# Designing a minibinder against a deazaflavin-dependent oxidoreductase

The target is a nitroreductase family deazaflavin-dependent oxidoreductase from Actinomycetota.

Target sequence: MSIDRSELTRQGFQALNSVVEPTVRSGFANPWPIGGGLVLLETMGRKSGVWRSVPLVSTRVGDTLVVSTVRSNSLWLKNIEAHERVRVWLHGKRRTGTAMIDRGPLNTAVIRLD

Starting binder: MSEEQKREIEKFKKYQEAKYKFKEKLKEFLKENGYSDEEIEEIAEEMMDYFDALFMIILFLTGDLVLAANKLLKIIAEYEKLLEQ

Computed backbone of the complex, before any changes:
């Protein structure tokens, strides 16, 4: 039984995510309360209605995280603009928070953890 | 400009070029498989988000832009195999 080529593309994308995301979700290289590190950001998919995850480099001060991209059409930016409540995995624990987008040449999300 | 900076710029350009080339191949593949234009754009941008995230993660962990670009070039090549025979 052969797999459709579009499914192979989807499976390849999922396989890439199956290593990086669990590793960051477990706490690998996550930022201390001051500094930089890797976080797993979860945003509500504006079309799908399900949580979508993406690993990002973040700077952190206390309960504030900043993530950024130069790509204005990134899905996590659009998802946050549609639904400001986000989830962030930090040191193996899922935190909730509210994100605010600042559009410009560098697009940022400032995330205030609950 | 130092020789190392020239190598970094060259490698970053190669990564960007490979990423755009893959994006177009992915869009063509998805169109041939019956995806709508809206679906194609969303899937393609999600993949671009993921490549950029991996590039930045490798750069952050190693401090080595040439290494990050080289790793991404290899990863993109593996994805191209999935799209091609």
């Amino acid at each position: 039984m052969s797999i459709d080529r579009s499914e192979l593309t989807r499976q390849g994308f999922q396989a890439l995510n199956s290593v990086v995301e669990p590793t960051v979700r477990s706490g690998f290289a996550n930022p201390w309360p001051i500094g930089g590190g890797l976080v797993l950001l979860e945003t509500m998919g504006r079309k799908s209605g399900v949580w979508r995850s993406v690993p990002l480099v973040s700077t952190r001060v206390g309960d504030t995280l900043v993530v950024s991209t130069v790509r204005s059409n990134s899905l996590w930016l659009k998802n946050i603009e549609a639904h400001e409540r986000v989830r962030v995995w930090l040191h193996g624990k899922r935190r909730t928070g509210t994100a605010m987008i600042d559009r410009g040449p560098l697009n940022t999300a400032v995330i205030r953890l609950d | 400009m130092s020789e190392e900076q020239k190598r970094e710029i060259e490698k970053f350009k190669k990564y960007q070029e490979a990423k755009y080339k893959f994006k177009e191949k992915l869009k063509e593949f998805l169109k041939e498989n019956g995806y709508s234009d809206e679906e194609i754009e969303e899937i393609a941008e999600e993949m671009m988000d993921y490549f950029d995230a991996l590039f930045m993660i490798i750069l952050f962990l190693t401090g080595d832009l040439v290494l990050a670009a080289n790793k991404l070039l290899k990863i993109i090549a593996e994805y191209e195999k999935l799209l091609e025979q």

Every structure and binding outcome here comes from computation rather than experiment.

## Trial 1: E46A+Y50F

E46A+Y50F in the binder is expected to lower affinity relative to the starting design, our reference. In helix 2, Glu46 forms a salt bridge with target Arg52, and Tyr50 rests against target Phe13, Leu16, Asn17 and Pro55. The variant has no reliable pose. Losing the carboxylate, the hydroxyl or both could be responsible, and neither substitution is kept.

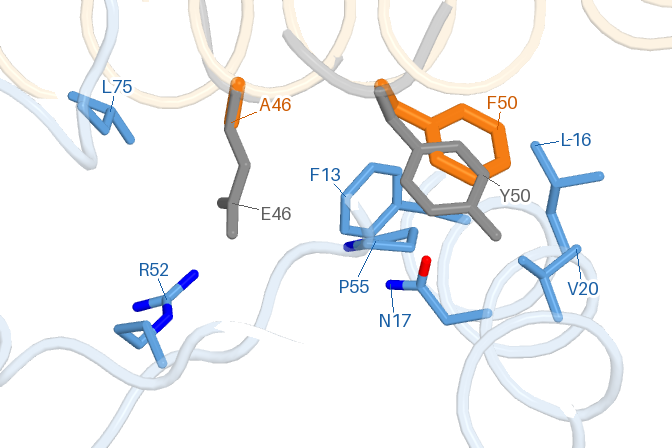
E46A+Y50F overlaid on the reference pose near target Phe13, Leu16 and Arg52, with old side chains gray, new ones orange and target residues blue. The close-ups each come from a single predicted structure, whose polar contacts are dashed; the description keeps to bonds found in a majority of the models.

## Trial 2: N33E

Under N33E, the interface is predicted to become weaker. Binder Asn33, in helix 1, only grazes target Ser6, and the glutamate variant cannot be placed with confidence. So slight a contact does not explain the decline. The reference keeps asparagine.

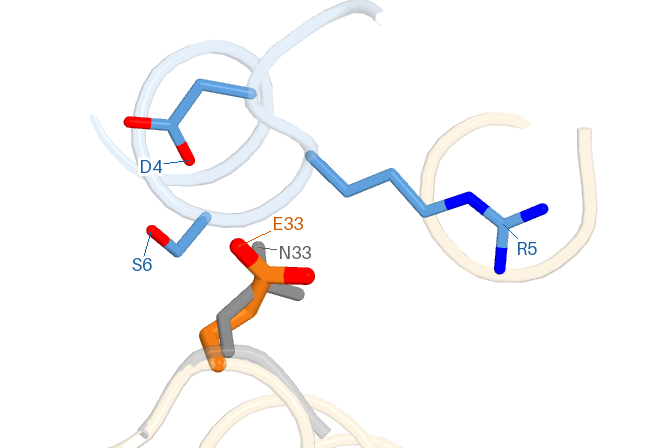
N33E beside target Asp4, Arg5 and Ser6.

## Trial 3: L26F

The binder receives L26F, and the predicted outcome is a decline in binding. Its Leu26, in helix 1, has no persistent contact with the target, and the variant's pose is uncertain. The larger ring may disturb the binder's own packing, though the contacts cannot tell us. Leucine stays.

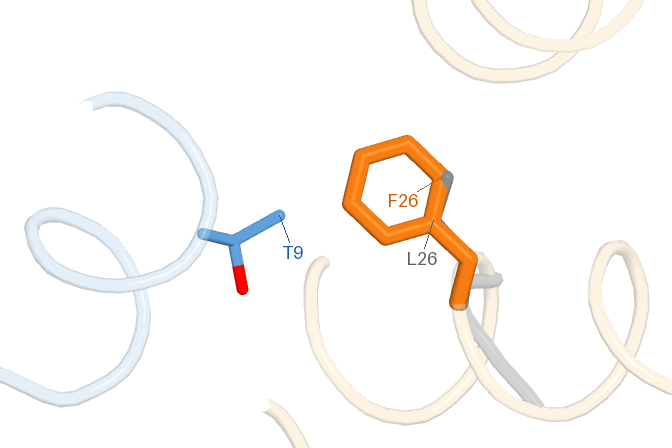
L26F superimposed on the reference pose, near target Thr9.

## Trial 4: N33E+D49A

Given N33E+D49A, the variant is expected to fall short of the reference in binding. Binder Asp49, in helix 2, pairs with target Arg71 and hydrogen-bonds to target Ser74 and the Leu75 backbone. A methyl side chain can do none of this, and no dependable pose emerges. Since N33E is unfavorable alone, we cannot assign the loss to D49A. Both are dropped.

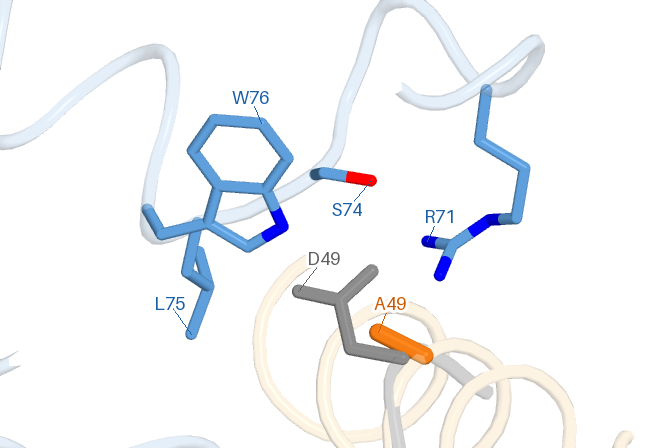
D49A overlaid on the reference pose beside target Arg71, Ser74 and Leu75.

## Trial 5: D49G

Computed against the reference, D49G is negative for binding. Glycine removes the binder carboxylate that engages target Arg71, Ser74 and Leu75, and the complex is left poorly defined. This isolates position 49 and suggests that those polar contacts matter, although glycine may also loosen the helix. Aspartate is retained.

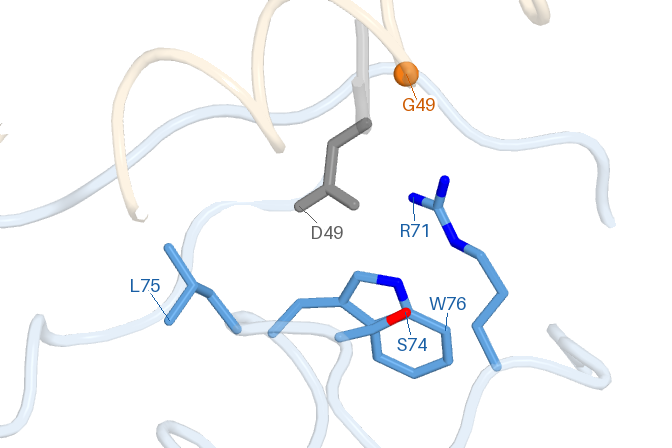
D49G with target Arg71, Ser74, Leu75 and Trp76.

## Trial 6: M47Y

M47Y in the binder is expected to raise affinity for the target. Met47, in helix 2, lies against target Phe13; tyrosine instead covers target Gly12 and hydrogen-bonds to the backbone of target Leu8. Glycine leaves a helix surface exposed, which plausibly suits a flat ring with a polar tip.

Elsewhere, binder Tyr35 picks up target Ile3 and binder Ile43 meets target Arg5, while binder Leu54 leaves target Leu16. This variant becomes the reference.

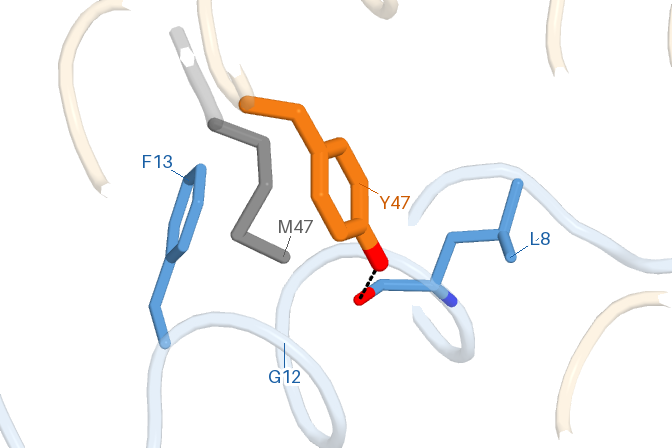
M47Y alongside target Leu8, Gly12 and Phe13.

## Trial 7: Y47M+Y50M+L72M

Under Y47M+Y50M+L72M, the modelled interface becomes far weaker. Y47M undoes the previous substitution, and Y50M removes a ring that now lies over target Gly12, Phe13 and Leu16, hydrogen-bonded to the Gly12 backbone. Binder Leu72, in helix 3, makes no lasting target contact. Losing the tyrosines is a plausible cause, but the variant has no trustworthy pose and the effects cannot be separated. The reference stands.

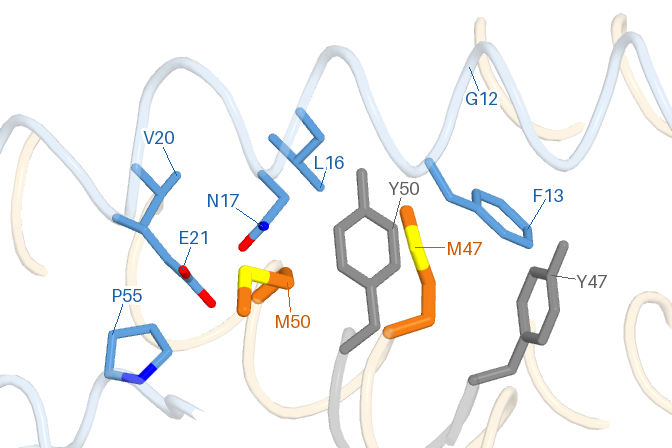
Y47M and Y50M near target Gly12, Phe13, Leu16 and Pro55.

## Trial 8: M48Y+D49Q

The binder receives M48Y+D49Q, and predicted binding declines sharply. Both original residues engage target Arg71, Met48 by packing and Asp49 through a salt bridge. Glutamine can still hydrogen-bond but lacks the charge, while tyrosine adds bulk next door. Either could upset this polar patch, though the new pose is too uncertain to show how. Neither is kept.

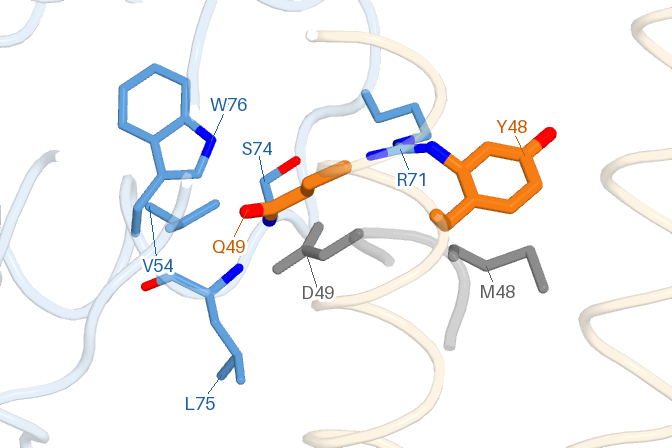
M48Y+D49Q near target Val54, Arg71 and Ser74.

## Trial 9: F29V+Y50R

Given F29V+Y50R, the variant is expected to surpass the reference in binding by a wide margin. Binder Arg50 gives up the tyrosine's contact with target Gly12, keeps target Phe13 and Leu16, and extends to target Asn17, Val20 and Pro55. It also hydrogen-bonds to that asparagine and the target's Ser53 backbone. Arginine seems to suit this mixed surface, with an aliphatic stem for the hydrophobic residues and a guanidinium for the polar groups.

The pose shifts too. In helix 1, Val29 rests on target Arg5, whereas Phe29 lay on target Ile3. Binder Glu32 pairs with that arginine and binder Leu26 reaches target Thr9. Against this, binder Lys25 nears the like charge of target Arg5, and binder Tyr35 releases target Ile3 and Arg5. Neither substitution can take sole credit, and both enter the reference.

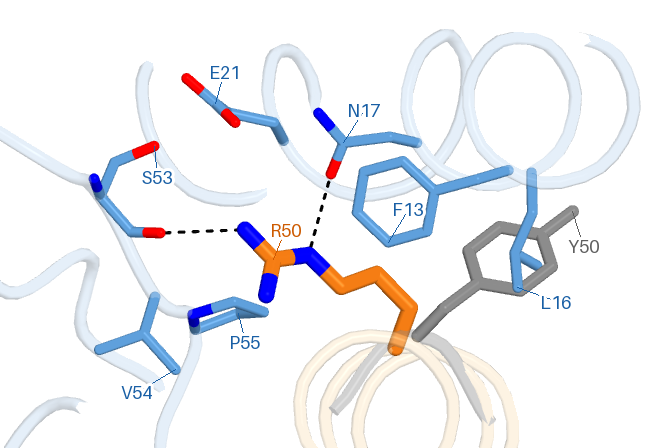
Y50R among target Phe13, Asn17, Ser53 and Pro55, with the previous binder overlaid on the new pose.

## Trial 10: D49V+F51Y

Computed against the reference, D49V+F51Y is strongly negative for binding. Binder Asp49 now touches target Val54 as well as pairing with target Arg71; valine preserves the packing but loses the salt bridge. Binder position 51 contacts target Leu16 with either ring. The missing charge is the likelier cause, consistent with D49G, though the added hydroxyl may contribute. Both are discarded.

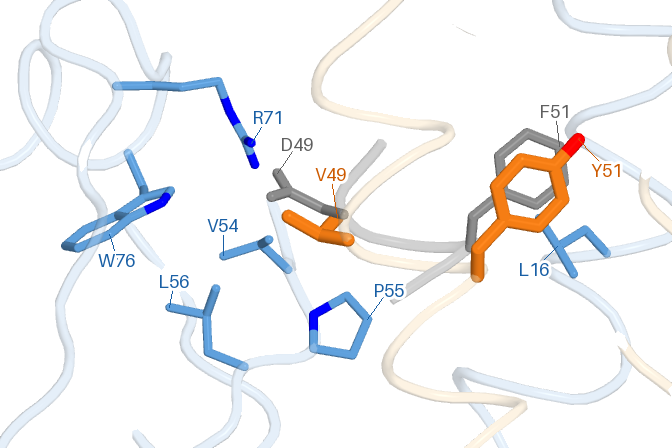
D49V+F51Y with target Leu16, Val54 and Arg71.

## Trial 11: R50N+L54F+L82F

R50N+L54F+L82F in the binder is expected to lower affinity greatly. Asparagine is probably too short to span target Phe13 to Ser53 as arginine does. Binder Leu54 sits on target Leu16 and Val20, where a ring might crowd, while binder Leu82 merely brushes target Leu8. Without a credible pose these remain guesses, and the reference is unchanged.

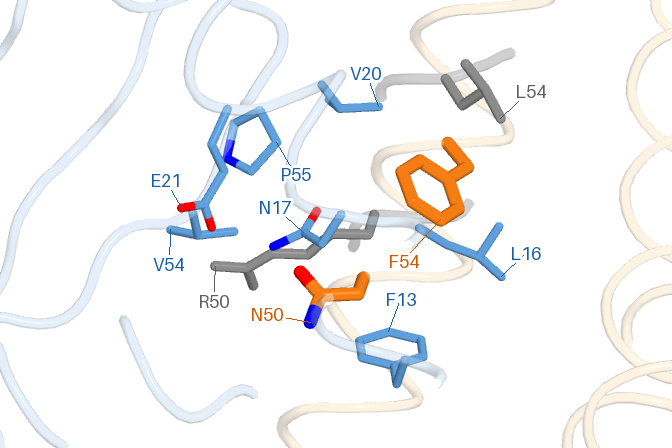
R50N and L54F near target Leu16, Asn17, Val20 and Pro55.

## Trial 12: E46D

Under E46D, the interface is predicted to become much weaker. Binder Asp46 retains the salt bridge to target Arg52 but trades target Phe13 for Leu75. The binder also moves, its Leu26 leaving target Thr9 and its Val29 sliding from target Arg5 to Ile3. Charge alone is apparently insufficient: glutamate's extra methylene may let it reach the arginine while staying against the ring. Glutamate stays.

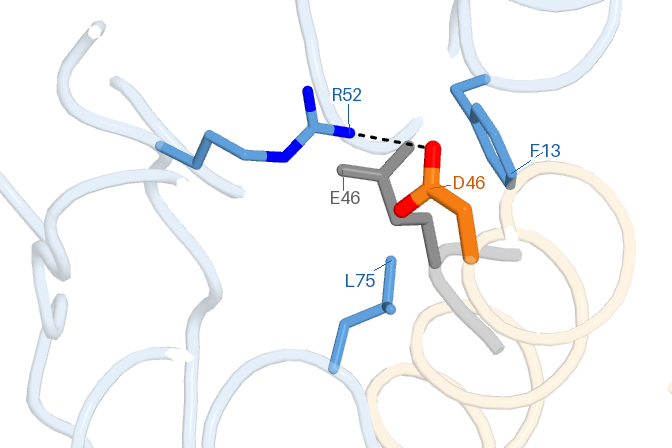
E46D among target Phe13, Arg52 and Leu75.

## Trial 13: F51L+L83F

The binder receives F51L+L83F, with a steep predicted decline in binding. Its Phe51 lies against target Leu16, whereas leucine only skims target Phe13. In helix 3, Leu83 makes a backbone hydrogen bond to target Arg5; phenylalanine loses this and scarcely reaches target Met1 and Leu8. The pose shifts, again pulling binder Leu26 and Val29 off target Thr9 and Arg5. Either substitution might drive the movement, and neither is adopted.

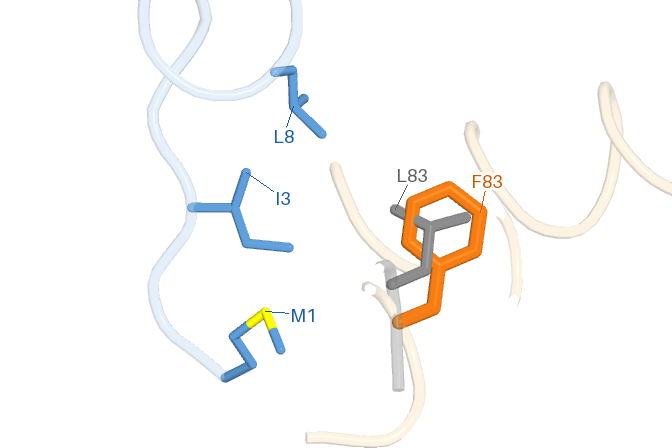
L83F near target Met1, Ile3 and Leu8, with the reference binder overlaid on the new pose.

## Trial 14: D49W+R50T+A53F

Given D49W+R50T+A53F, the variant is expected to bind far less well than the reference. Helix 2 loses both the acid facing target Arg71 and the long side chain reaching target Asn17 and Ser53. It also gains a ring where its small Ala53 meets target Pro55. Any of these could be costly, and no clear pose distinguishes them. The variant is set aside.

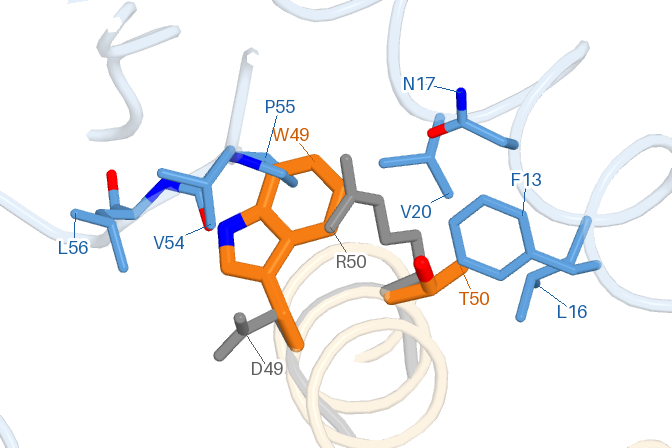
D49W and R50T superimposed on the reference pose near target Phe13, Asn17, Val54 and Pro55.

## Trial 15: E42T+L54I+Y79F

Computed against the reference, E42T+L54I+Y79F is heavily negative for binding. Binder Thr42 still touches target Leu75 but loses glutamate's salt bridge to target Arg46. Binder Ile54 keeps leucine's contacts with target Leu16 and Val20. In helix 3, Phe79 covers target Gly12 and Leu16 but lacks tyrosine's hydrogen bond to the Gly12 backbone. Packing largely survives, so the lost polar interactions are the natural suspects. None of these substitutions is kept.

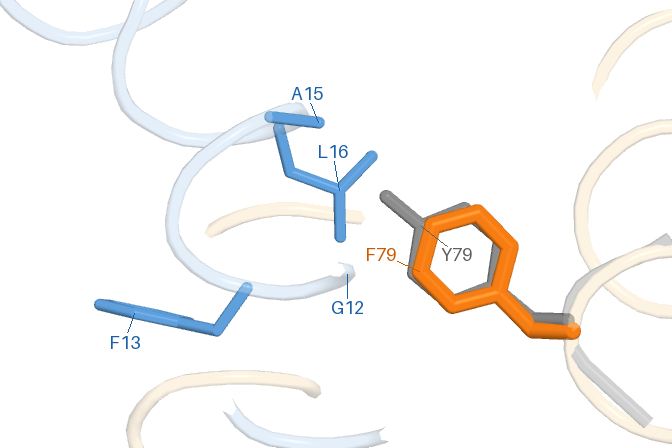
Y79F beside target Gly12, Phe13, Ala15 and Leu16.

## Trial 16: Y20L+F55L+L61A

Y20L+F55L+L61A in the binder is expected to raise affinity. Positions 20 and 55, in helices 1 and 2, have no sustained target contact before or after, and Ala61 only grazes target Phe28, where Leu61 packed. Binder Glu45 exchanges its salt bridge with target Arg71 for packing and a backbone hydrogen bond at target Leu75. The substituted residues' contacts do not explain the gain; the helices may settle differently. All three enter the reference.

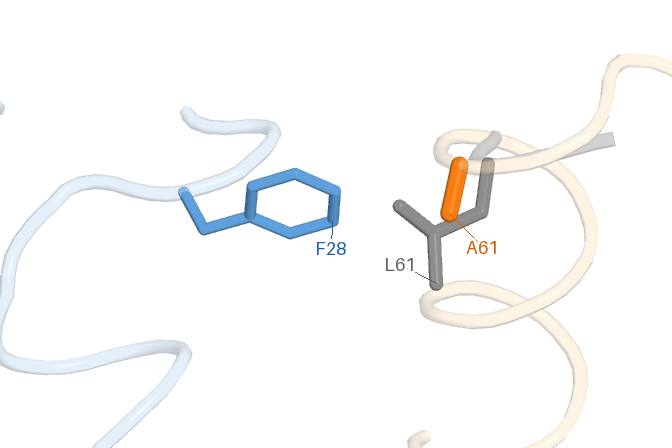
L61A next to target Phe28.

## Trial 17: E46M+L54F

Under E46M+L54F, the modelled interface becomes far weaker. Methionine might pack against target Phe13 as binder Glu46 does, but it cannot form the salt bridge to target Arg52. Phenylalanine adds bulk where binder Leu54 meets target Val20. The variant cannot be reliably positioned and neither substitution is isolated, so the cause remains open. The reference holds.

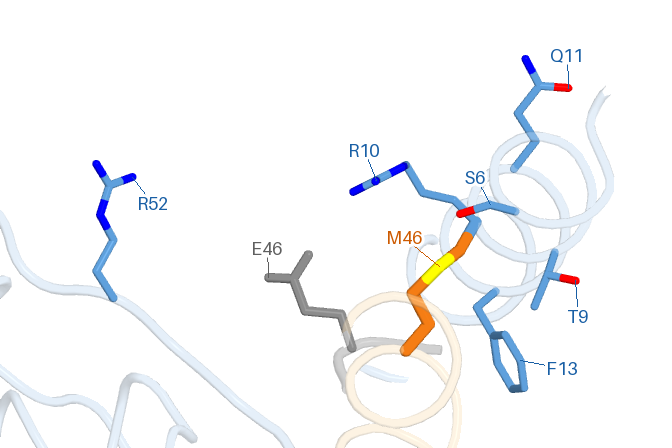
E46M near target Thr9, Arg10, Phe13 and Arg52.

## Trial 18: A53Y

The binder receives A53Y, and the predicted outcome is a large loss of binding. Its Ala53 sits directly against target Pro55. Although the variant's placement is uncertain, the simplest reading is that helix 2 passes too close to this target strand to admit a tyrosine. Alanine stays.

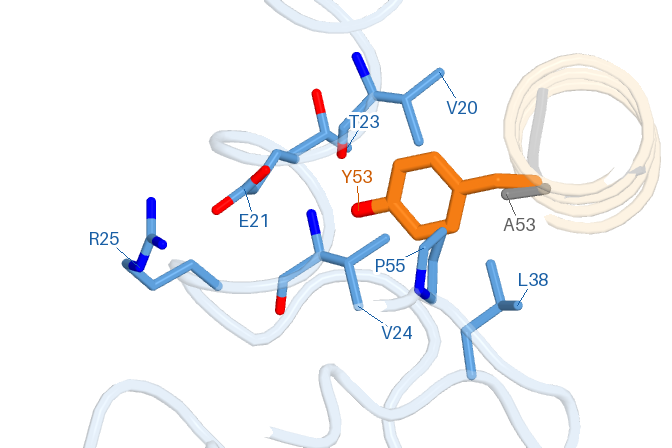
A53Y overlaid on the reference pose near target Val20, Val24, Leu38 and Pro55.

## Trial 19: R50N+Y79Q+Q85D

Given R50N+Y79Q+Q85D, the variant is expected to fall well short of the reference in binding. Binder Arg50 now also pairs with target Glu21, so asparagine sacrifices charge as well as reach. Y79Q removes the ring over target Gly12, while the binder's terminal Gln85 has only glancing contact with target Arg5 and Leu8. The first two substitutions look more damaging, but no convincing pose supports that inference. None is retained.

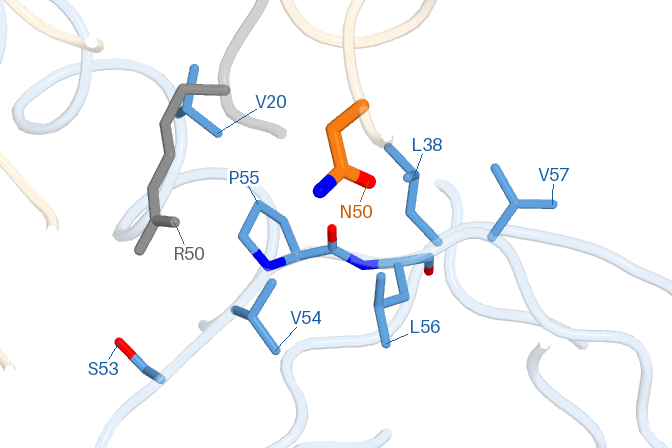
R50N superimposed on the reference pose near target Val20, Ser53 and Pro55.

## The final design and what the target favors

The best design comes from trial 16 and carries Y20L+F29V+M47Y+Y50R+F55L+L61A. It is predicted to bind far better than the start, with a confidently modelled interface.

Final binder: MSEEQKREIEKFKKYQEAKLKFKEKLKEVLKENGYSDEEIEEIAEEYMDRFDALLMIILFATGDLVLAANKLLKIIAEYEKLLEQ

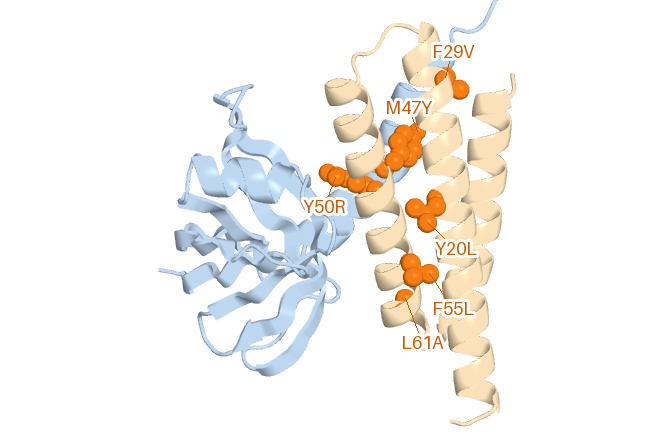
The final complex, with the target pale blue, the binder pale orange and side chains that differ from the start as orange spheres.

The predictions favor a binder whose helix 2 offers acids to the target's basic residues: Glu46 to target Arg52, Asp49 to target Arg71, and Glu38 to target Arg46 and Lys47. Single substitutions support the first two, and length appears to matter at position 46.

They also favor tyrosine at binder position 47, the only gain isolated to one substitution. In the final model it lies on target Phe13 and Leu16 and hydrogen-bonds to that helix's backbone. Binder Arg50, introduced together with Val29, combines packing with polar bonds to target Asn17, Glu21 and Ser53. Around these, binder Phe51, Leu54, Ile57 and Phe60 cover the hydrophobic surface formed by target Leu16, Val20 and Phe28. A small binder Ala53 fits against target Pro55, and binder Tyr79 hydrogen-bonds to the target's Gly12 backbone.

In the binder, the predictions argue against shortening Glu46, neutralizing Asp49, putting rings at positions 26 or 53, or placing glutamate at 33. Less directly, since the evidence comes from combined substitutions, they discourage shortening Arg50, enlarging Leu54, or removing the charge of Glu42 or the hydroxyl of Tyr79.